Designing a minibinder against a Bacillaceae SLH domain-containing protein

A phenylalanine with arginines for neighbours marks this site on the target, an SLH domain-containing protein from Bacillaceae. The structures and changes in binding described here all come from computation, not measurement.

Target sequence: MRENPNHTQLIYELDRTKTDAWEELRSVEEEMTDEDRNVVWTNGGNTHSLKYPVYSERINKATNLLYTVGAITPIYNWRSNGLPNHSPSKELSVADAIRTATYIVRSERFGDGAIARAAEIGLLDSILHSLIKWYDE

Starting 76-residue minibinder: QSFYDWLEAIFNDVMREARRKGITDERGLRRLIEKYKDIYVAKAPVRGLREALRRYFASERHIQNWVKYGIIELKQ

Co-folded model of the target and the binder:
Amino acid sequence: MRENPNHTQLIYELDRTKTDAWEELRSVEEEMTDEDRNVVWTNGGNTHSLKYPVYSERINKATNLLYTVGAITPIYNWRSNGLPNHSPSKELSVADAIRTATYIVRSERFGDGAIARAAEIGLLDSILHSLIKWYDE
Amino acid sequence: QSFYDWLEAIFNDVMREARRKGITDERGLRRLIEKYKDIYVAKAPVRGLREALRRYFASERHIQNWVKYGIIELKQ
């Protein structure tokens, strides 16, 4: 059995010195709209193509900021360790926010839709909330 | 060895060479993706995996995601 990085190791990768990025991330959380969360899926007008998500500028900005602050982290082997279990009624720990953010963003590059599903079900909001709460402590 | 393990191996090889050569643009990344896709298809031991890789890389949308996230990763 291969051990997951512990919460201290994951949190250490977060970079508090990126103050502008953390403030922009706060703005993303505060300004997220239902239009952002209700991601548009399109076939580009081609009924023979599989549908794919078209992300808002705010969701694309969130992805970039998550990389910048260290929430998408190479020390979490998302393929070996998987996605943490998440109850919609339970607040994410900051460590689980890092694990979940890393999983959804890195898996998105190989298949469309992980970010869209996270946005639609409020999981992206939970990730952002947990990270900002930690940053404010 | 899962299909996504093969995709991640391809992505990691692309990014390693892109970093080494200073390639940060879409055209350069697309060339590296095609190169490593061809390498991995040729060495895949099971016919089903070879066909799955070919079908996956035929999708322009999925390649566009690889370029987008490769560029983001290079900024780190």

That phenylalanine is the target's Phe110, and binder helices 1, 3 and 4 initially gather around it. Helix 1 also meets the target's Trp78, Arg79 and Arg109, while helix 4 runs past its Asp112, Arg109 and Tyr67. Every mutation is in the binder, and each candidate is made from, and compared with, the best design so far.

1. What does Asn65Glu/Glu73Gln do in helix 4? Predicted affinity is far lower. In the starting design, Asn65 lies against target Arg109 and hydrogen-bonds to target Asp112, while Glu73 forms a salt bridge with that same arginine. The candidate cannot be placed reliably on the target. It plausibly suffers both from an acid next to Asp112 and from losing a charge pair.

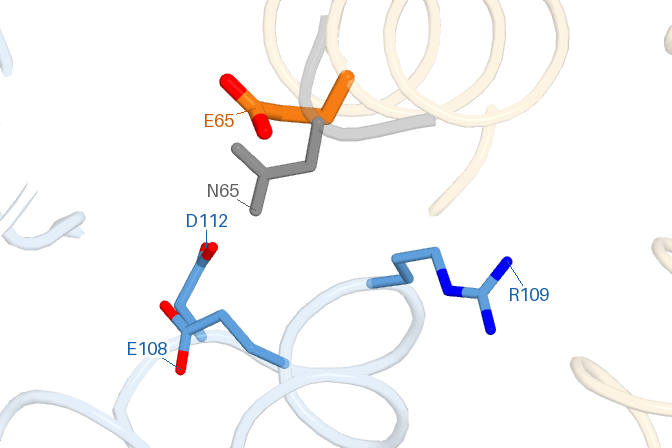
Asn65Glu, with the old side chain in gray, the new one in orange, and target Glu108, Arg109 and Asp112 in blue. The close-ups each come from a single predicted structure, whose polar contacts are dashed; a bond that most other predictions lack is treated as absent in the text.

2. How does Asp5Ile/Asn65Asp fare? The calculation strongly disfavors it and settles on no dependable complex. Isoleucine cannot keep the salt bridge from Asp5, in helix 1, to target Arg79. Aspartate preserves the size of Asn65 but may repel target Asp112. Either mutation could be responsible.

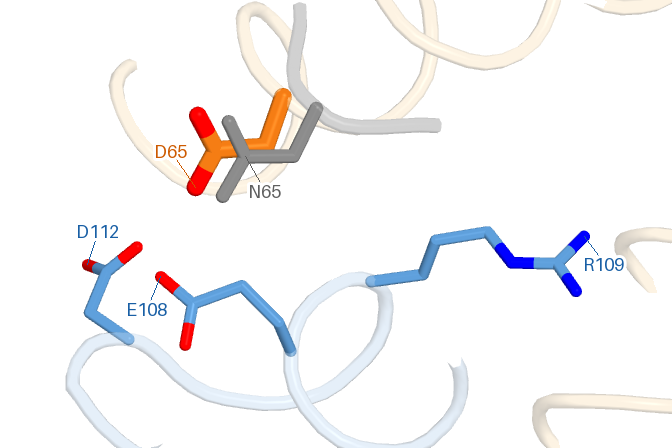
Asn65Asp beside target Glu108, Arg109 and Asp112.

3. What happens with Glu8Gln/Ile72Val? The pair is predicted to be neutral and is not kept. In helix 1, Glu8 hydrogen-bonds to target Trp78, whereas glutamine bonds to target Arg109 and still touches Phe110. In helix 4, valine retains the contact of Ile72 with target Tyr67 and also meets target Asn64. These similar side chains seem to offer comparable interactions.

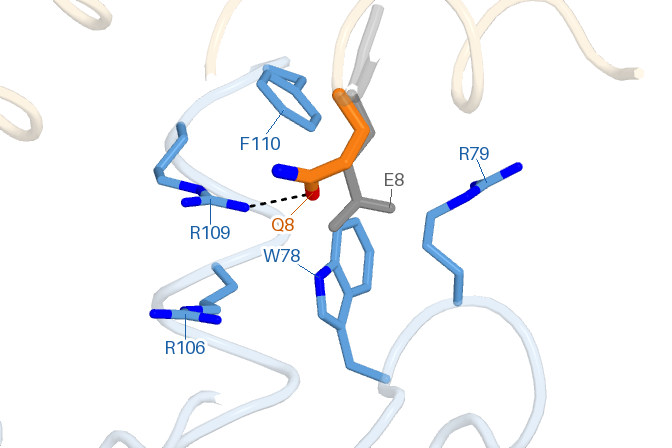
Glu8Gln among target Trp78, Arg79, Arg106, Arg109 and Phe110.

4. What follows from Tyr4Glu/Tyr69Ser? This candidate is a poorer predicted binder, with an uncertain position on the target. Tyr4 in helix 1 rests on the target's Arg79 and Phe110, and Tyr69 in helix 4 on its Glu108 and Arg109. Removing both rings probably costs packing surface, though this pair cannot show which matters more.

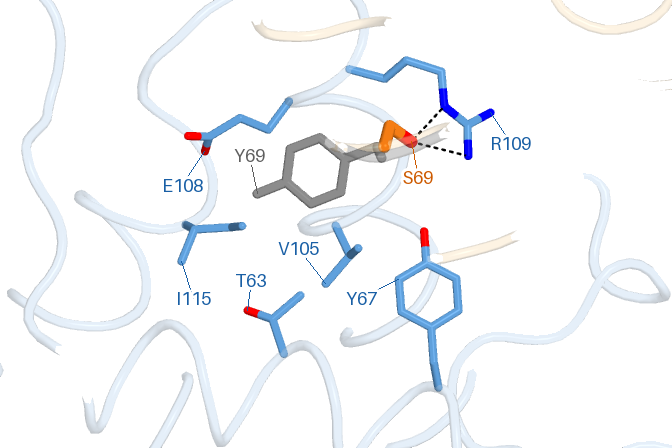
Tyr69Ser with nearby target residues, including Val105, Glu108 and Arg109.

5. How does the site respond to Trp66Phe? Predicted affinity is far higher, and this becomes the best design so far. Both the old and new rings reach from helix 4 to target Phe110, so the contacts alone do not explain the gain. The smaller phenyl ring may fit more comfortably among the binder side chains surrounding Phe110.

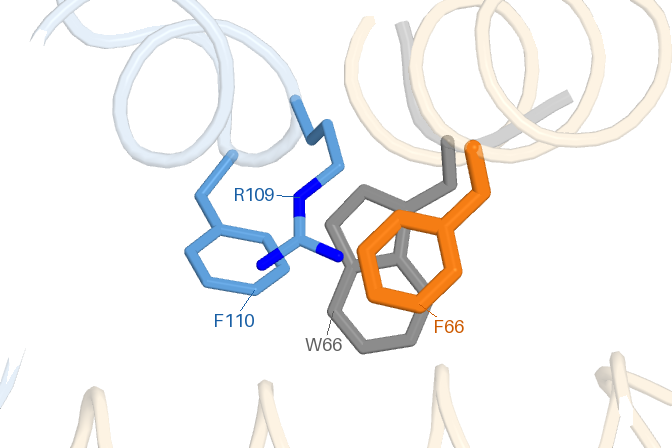
Trp66Phe next to target Arg109 and Phe110.

6. With Phe66 in place, what does Tyr69Gln bring? It is predicted to be highly damaging, and no trustworthy bound arrangement emerges. Tyr69 lies against target Glu108 and Arg109, whose long side chains offer a ring some nonpolar surface. Glutamine can still form hydrogen bonds, but presumably cannot replace that broad, flat face.

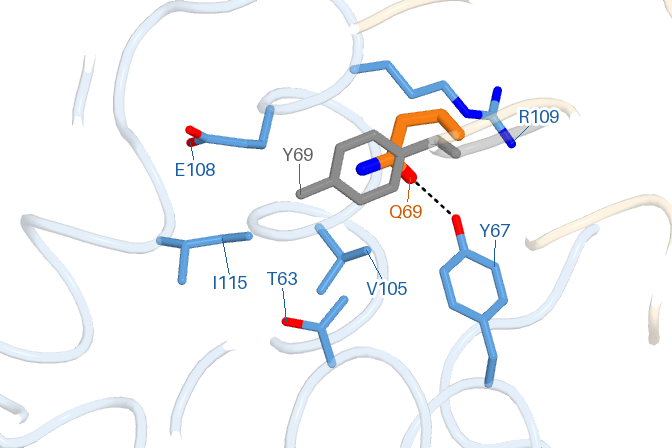
Tyr69Gln near target Tyr67, Val105, Glu108 and Arg109.

7. What about Ile72Val/Glu73Met? The candidate is strongly disfavored by the calculation, which leaves its placement unresolved. In the best design so far, Ile72 touches target Asn64 and Tyr67, while Glu73 hydrogen-bonds to that tyrosine and pairs with target Arg106 and Arg109. Valine was tolerated in candidate 3, so suspicion falls on methionine, which has no charge to offer the arginines.

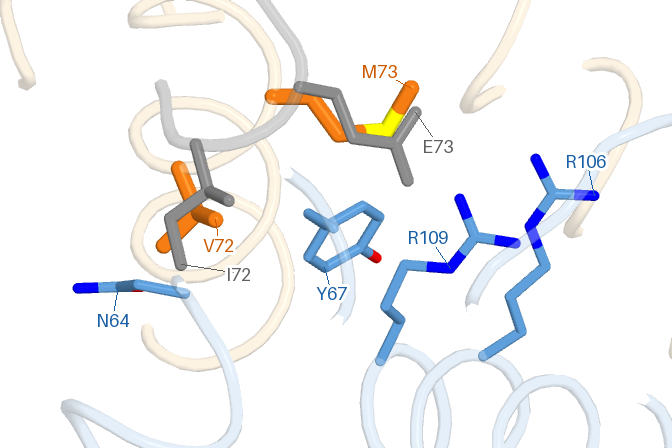
Ile72Val/Glu73Met with target Asn64, Tyr67, Arg106 and Arg109.

8. What is the effect of Glu8Arg? It makes a much poorer predicted binder. At this stage Glu8 has a hydrogen bond to target Trp78 and a salt bridge to target Arg109. The new contacts cannot be established, but a positive side chain would likely be repelled by this arginine-rich patch.

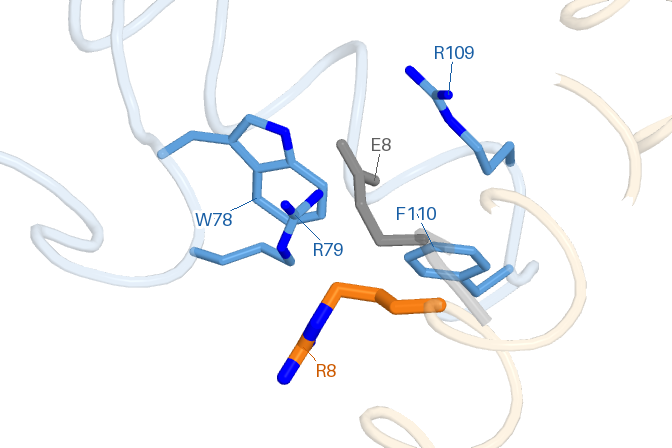
Glu8Arg with target Trp78, Arg79, Arg109 and Phe110.

9. How does Tyr69Thr compare? Predicted affinity is much lower, with no convincing model of the complex. Threonine retains a hydroxyl, but is probably too short to cover target Glu108 and Arg109 as Tyr69 does. Branching close to the backbone also tends to suit helices poorly.

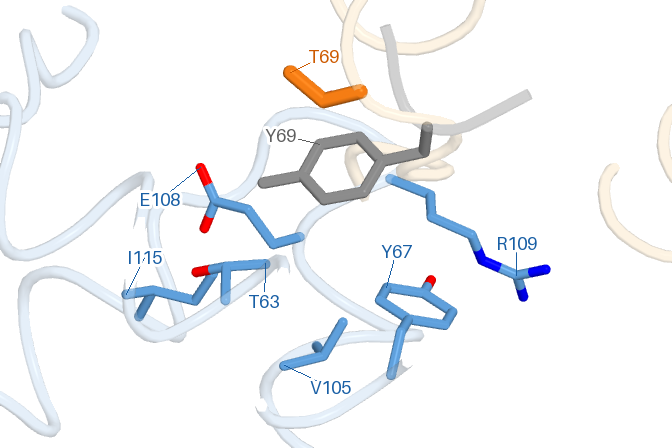
Tyr69Thr, overlaid on the earlier design's bound position, near target Val105, Glu108 and Arg109.

10. Where does Phe3Leu/Tyr56His lead? The pair is predicted to be beneficial, and both mutations are carried forward. Position 3, in helix 1, has no lasting contact with the target before or after. In helix 3, histidine stays against target Phe110 but loses the hydrogen bond Tyr56 makes to its backbone. These contacts do not account for the gain, and neither mutation can be credited alone.

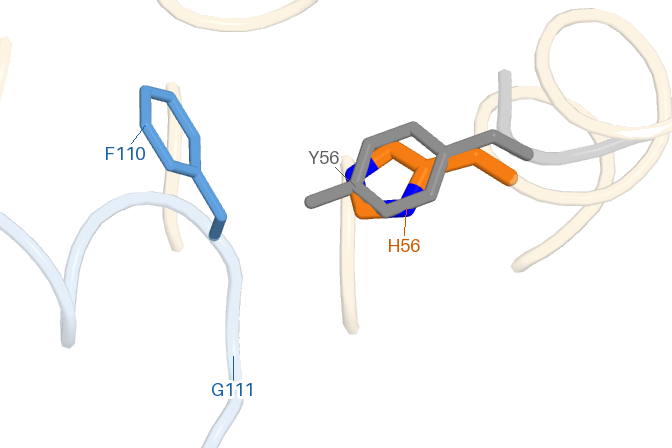
Tyr56His beside target Phe110 and Gly111.

11. What comes of Glu8Leu/Phe66Trp? This combination is predicted to be severely deleterious, and its bound geometry is unclear. Leucine can supply neither the hydrogen bond from Glu8 to target Trp78 nor its salt bridge to target Arg109. Restoring tryptophan beside target Phe110 also reverses the favorable mutation of candidate 5, so both changes may contribute.

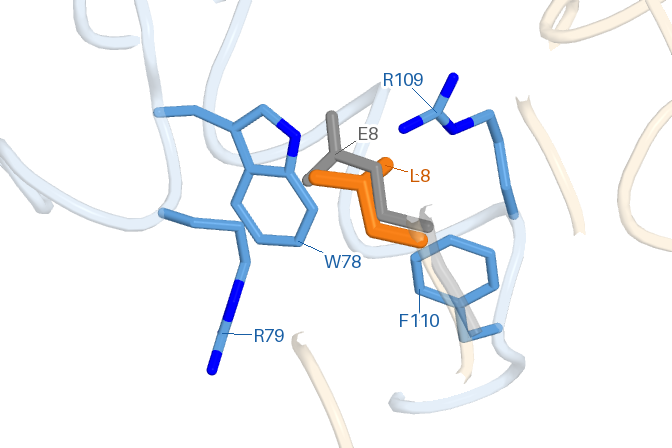
Glu8Leu, superimposed on the earlier complex, with target Trp78, Arg79, Arg109 and Phe110.

12. How does His56Trp/Glu73Phe turn out? The calculation disfavors it by a wide margin. Tryptophan touches target Phe110 as histidine does, but Phe73 only grazes target Tyr67 and Arg109, giving up the hydrogen bond and salt bridges of Glu73. Elsewhere, binder Glu8 loses its salt bridge to Arg109 and binder Phe66 leaves Phe110. New polar links from binder Arg61 and Asn65 to target Asp112 apparently cannot compensate.

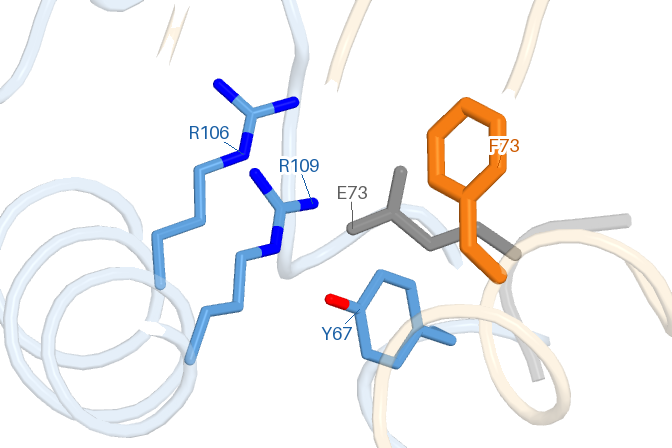
Glu73Phe facing target Tyr67, Arg106 and Arg109.

13. What does the loop mutation Ser59Gln do? It is predicted to be advantageous and joins the best design so far. Serine has no persistent target contact, and glutamine merely brushes target Leu50. The benefit may be indirect: binder Glu8 gains a salt bridge to target Arg106, and binder Arg61 gains one to target Asp112, although binder Glu73 loses its pairing with target Arg109.

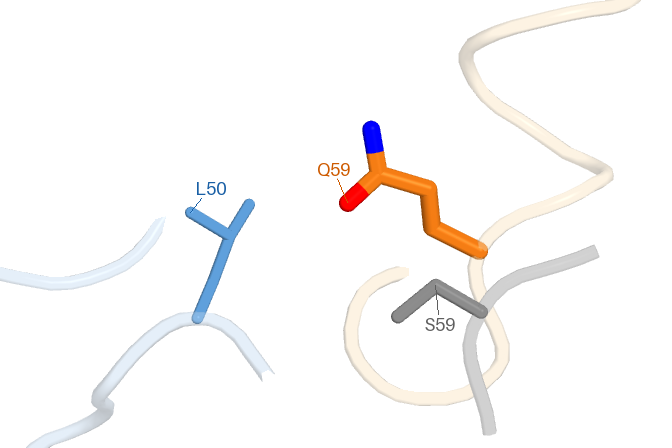
Ser59Gln near target Leu50.

14. What results from Glu8Leu/Tyr69Phe? Predicted affinity is far lower, and the candidate finds no well-defined seat. Glu8 now pairs with the target's Arg79, Arg106 and Arg109 and hydrogen-bonds to its Trp78, none of which leucine can do. Phenylalanine keeps a ring for target Glu108 and Arg109, making Glu8Leu the likelier cause, though the missing tyrosine hydroxyl may also matter.

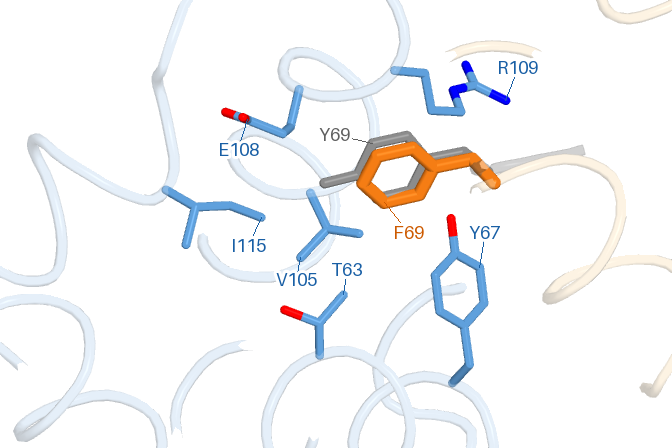
Tyr69Phe with target Thr63, Val105, Glu108 and Arg109 among its surroundings.

15. And what of Tyr4Ala? It is predicted to be tolerated, with about the same affinity, and Tyr4 stays. The tyrosine spans target Trp78, Arg79 and Phe110, while alanine reaches only Arg79. This ring therefore seems to add little, which suggests that candidate 4 suffers from Tyr69Ser or from the glutamate introduced at position 4.

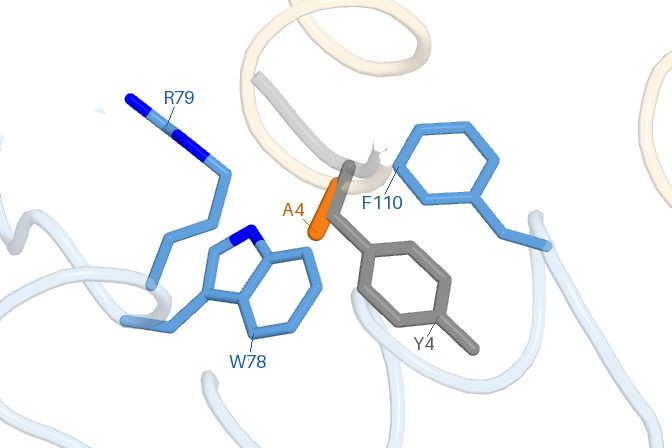
Tyr4Ala alongside target Trp78, Arg79 and Phe110.

16. How is Leu7Trp/Gln76Tyr received? The candidate is a far poorer predicted binder and is set aside. Leu7 in helix 1 touches target Phe110, and tryptophan adds target Arg109. Gln76, at the chain's end, touches target Tyr67, and tyrosine adds packing and a hydrogen bond with target Thr68. Despite these and other new contacts, binder Glu8 loses its links to target Trp78 and Arg79, perhaps because the bulky tryptophan next door shifts helix 1.

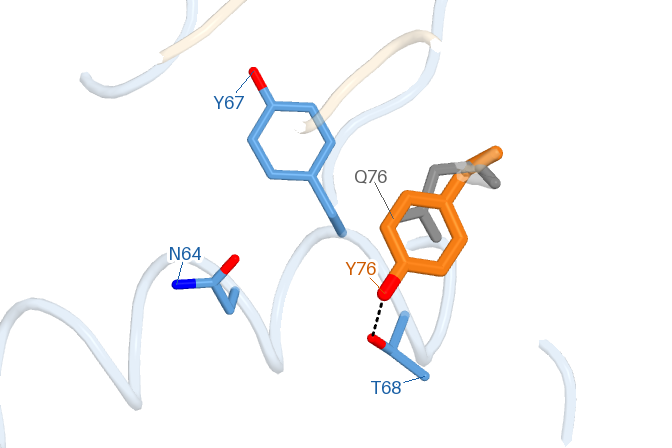
Gln76Tyr near target Asn64, Tyr67 and Thr68.

The best design overall is candidate 13, which carries Phe3Leu/Tyr56His/Ser59Gln/Trp66Phe. Its interface is modelled with confidence, and its predicted affinity is far higher than that of the starting design.

Final sequence: QSLYDWLEAIFNDVMREARRKGITDERGLRRLIEKYKDIYVAKAPVRGLREALRRHFAQERHIQNFVKYGIIELKQ

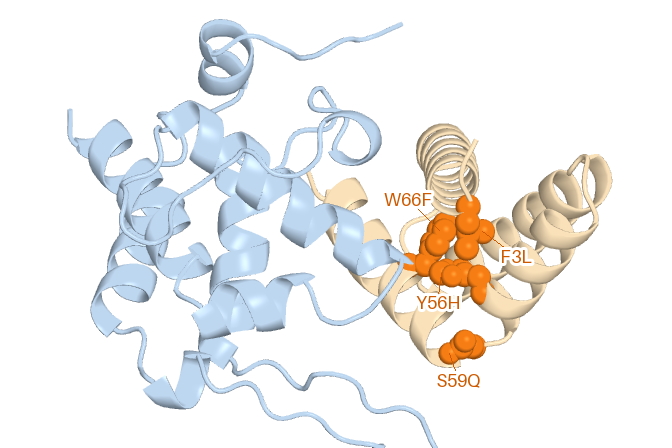
The whole final complex, with the target in pale blue, the binder in pale orange, and side chains that differ from the start as orange spheres.

Against this target, the predictions favor a binder that surrounds Phe110 with moderately sized nonpolar or aromatic side chains, here Leu7, Phe11, His56 and Phe66. The clearest preference is for phenylalanine over tryptophan at binder position 66. Candidates with tryptophan at 7 or 56 are also disfavored, though each carries another mutation. His56 is favored together with Leu3, and Gln59 seems to help from the edge of the site.

For the target's Arg79, Arg106 and Arg109, the predictions favor acidic partners, supplied by binder Asp5, Glu8 and Glu73. Glutamine appears tolerable at position 8, but candidates with arginine or leucine there, or an uncharged residue at 73, are strongly disfavored. Along helix 4, the favored pattern keeps Tyr69 against target Glu108 and Arg109, an aliphatic residue at 72 against target Tyr67, and Arg61 and Asn65 beside target Asp112. The calculations argue against smaller polar replacements for Tyr69 and, less certainly, against an acid at binder position 65.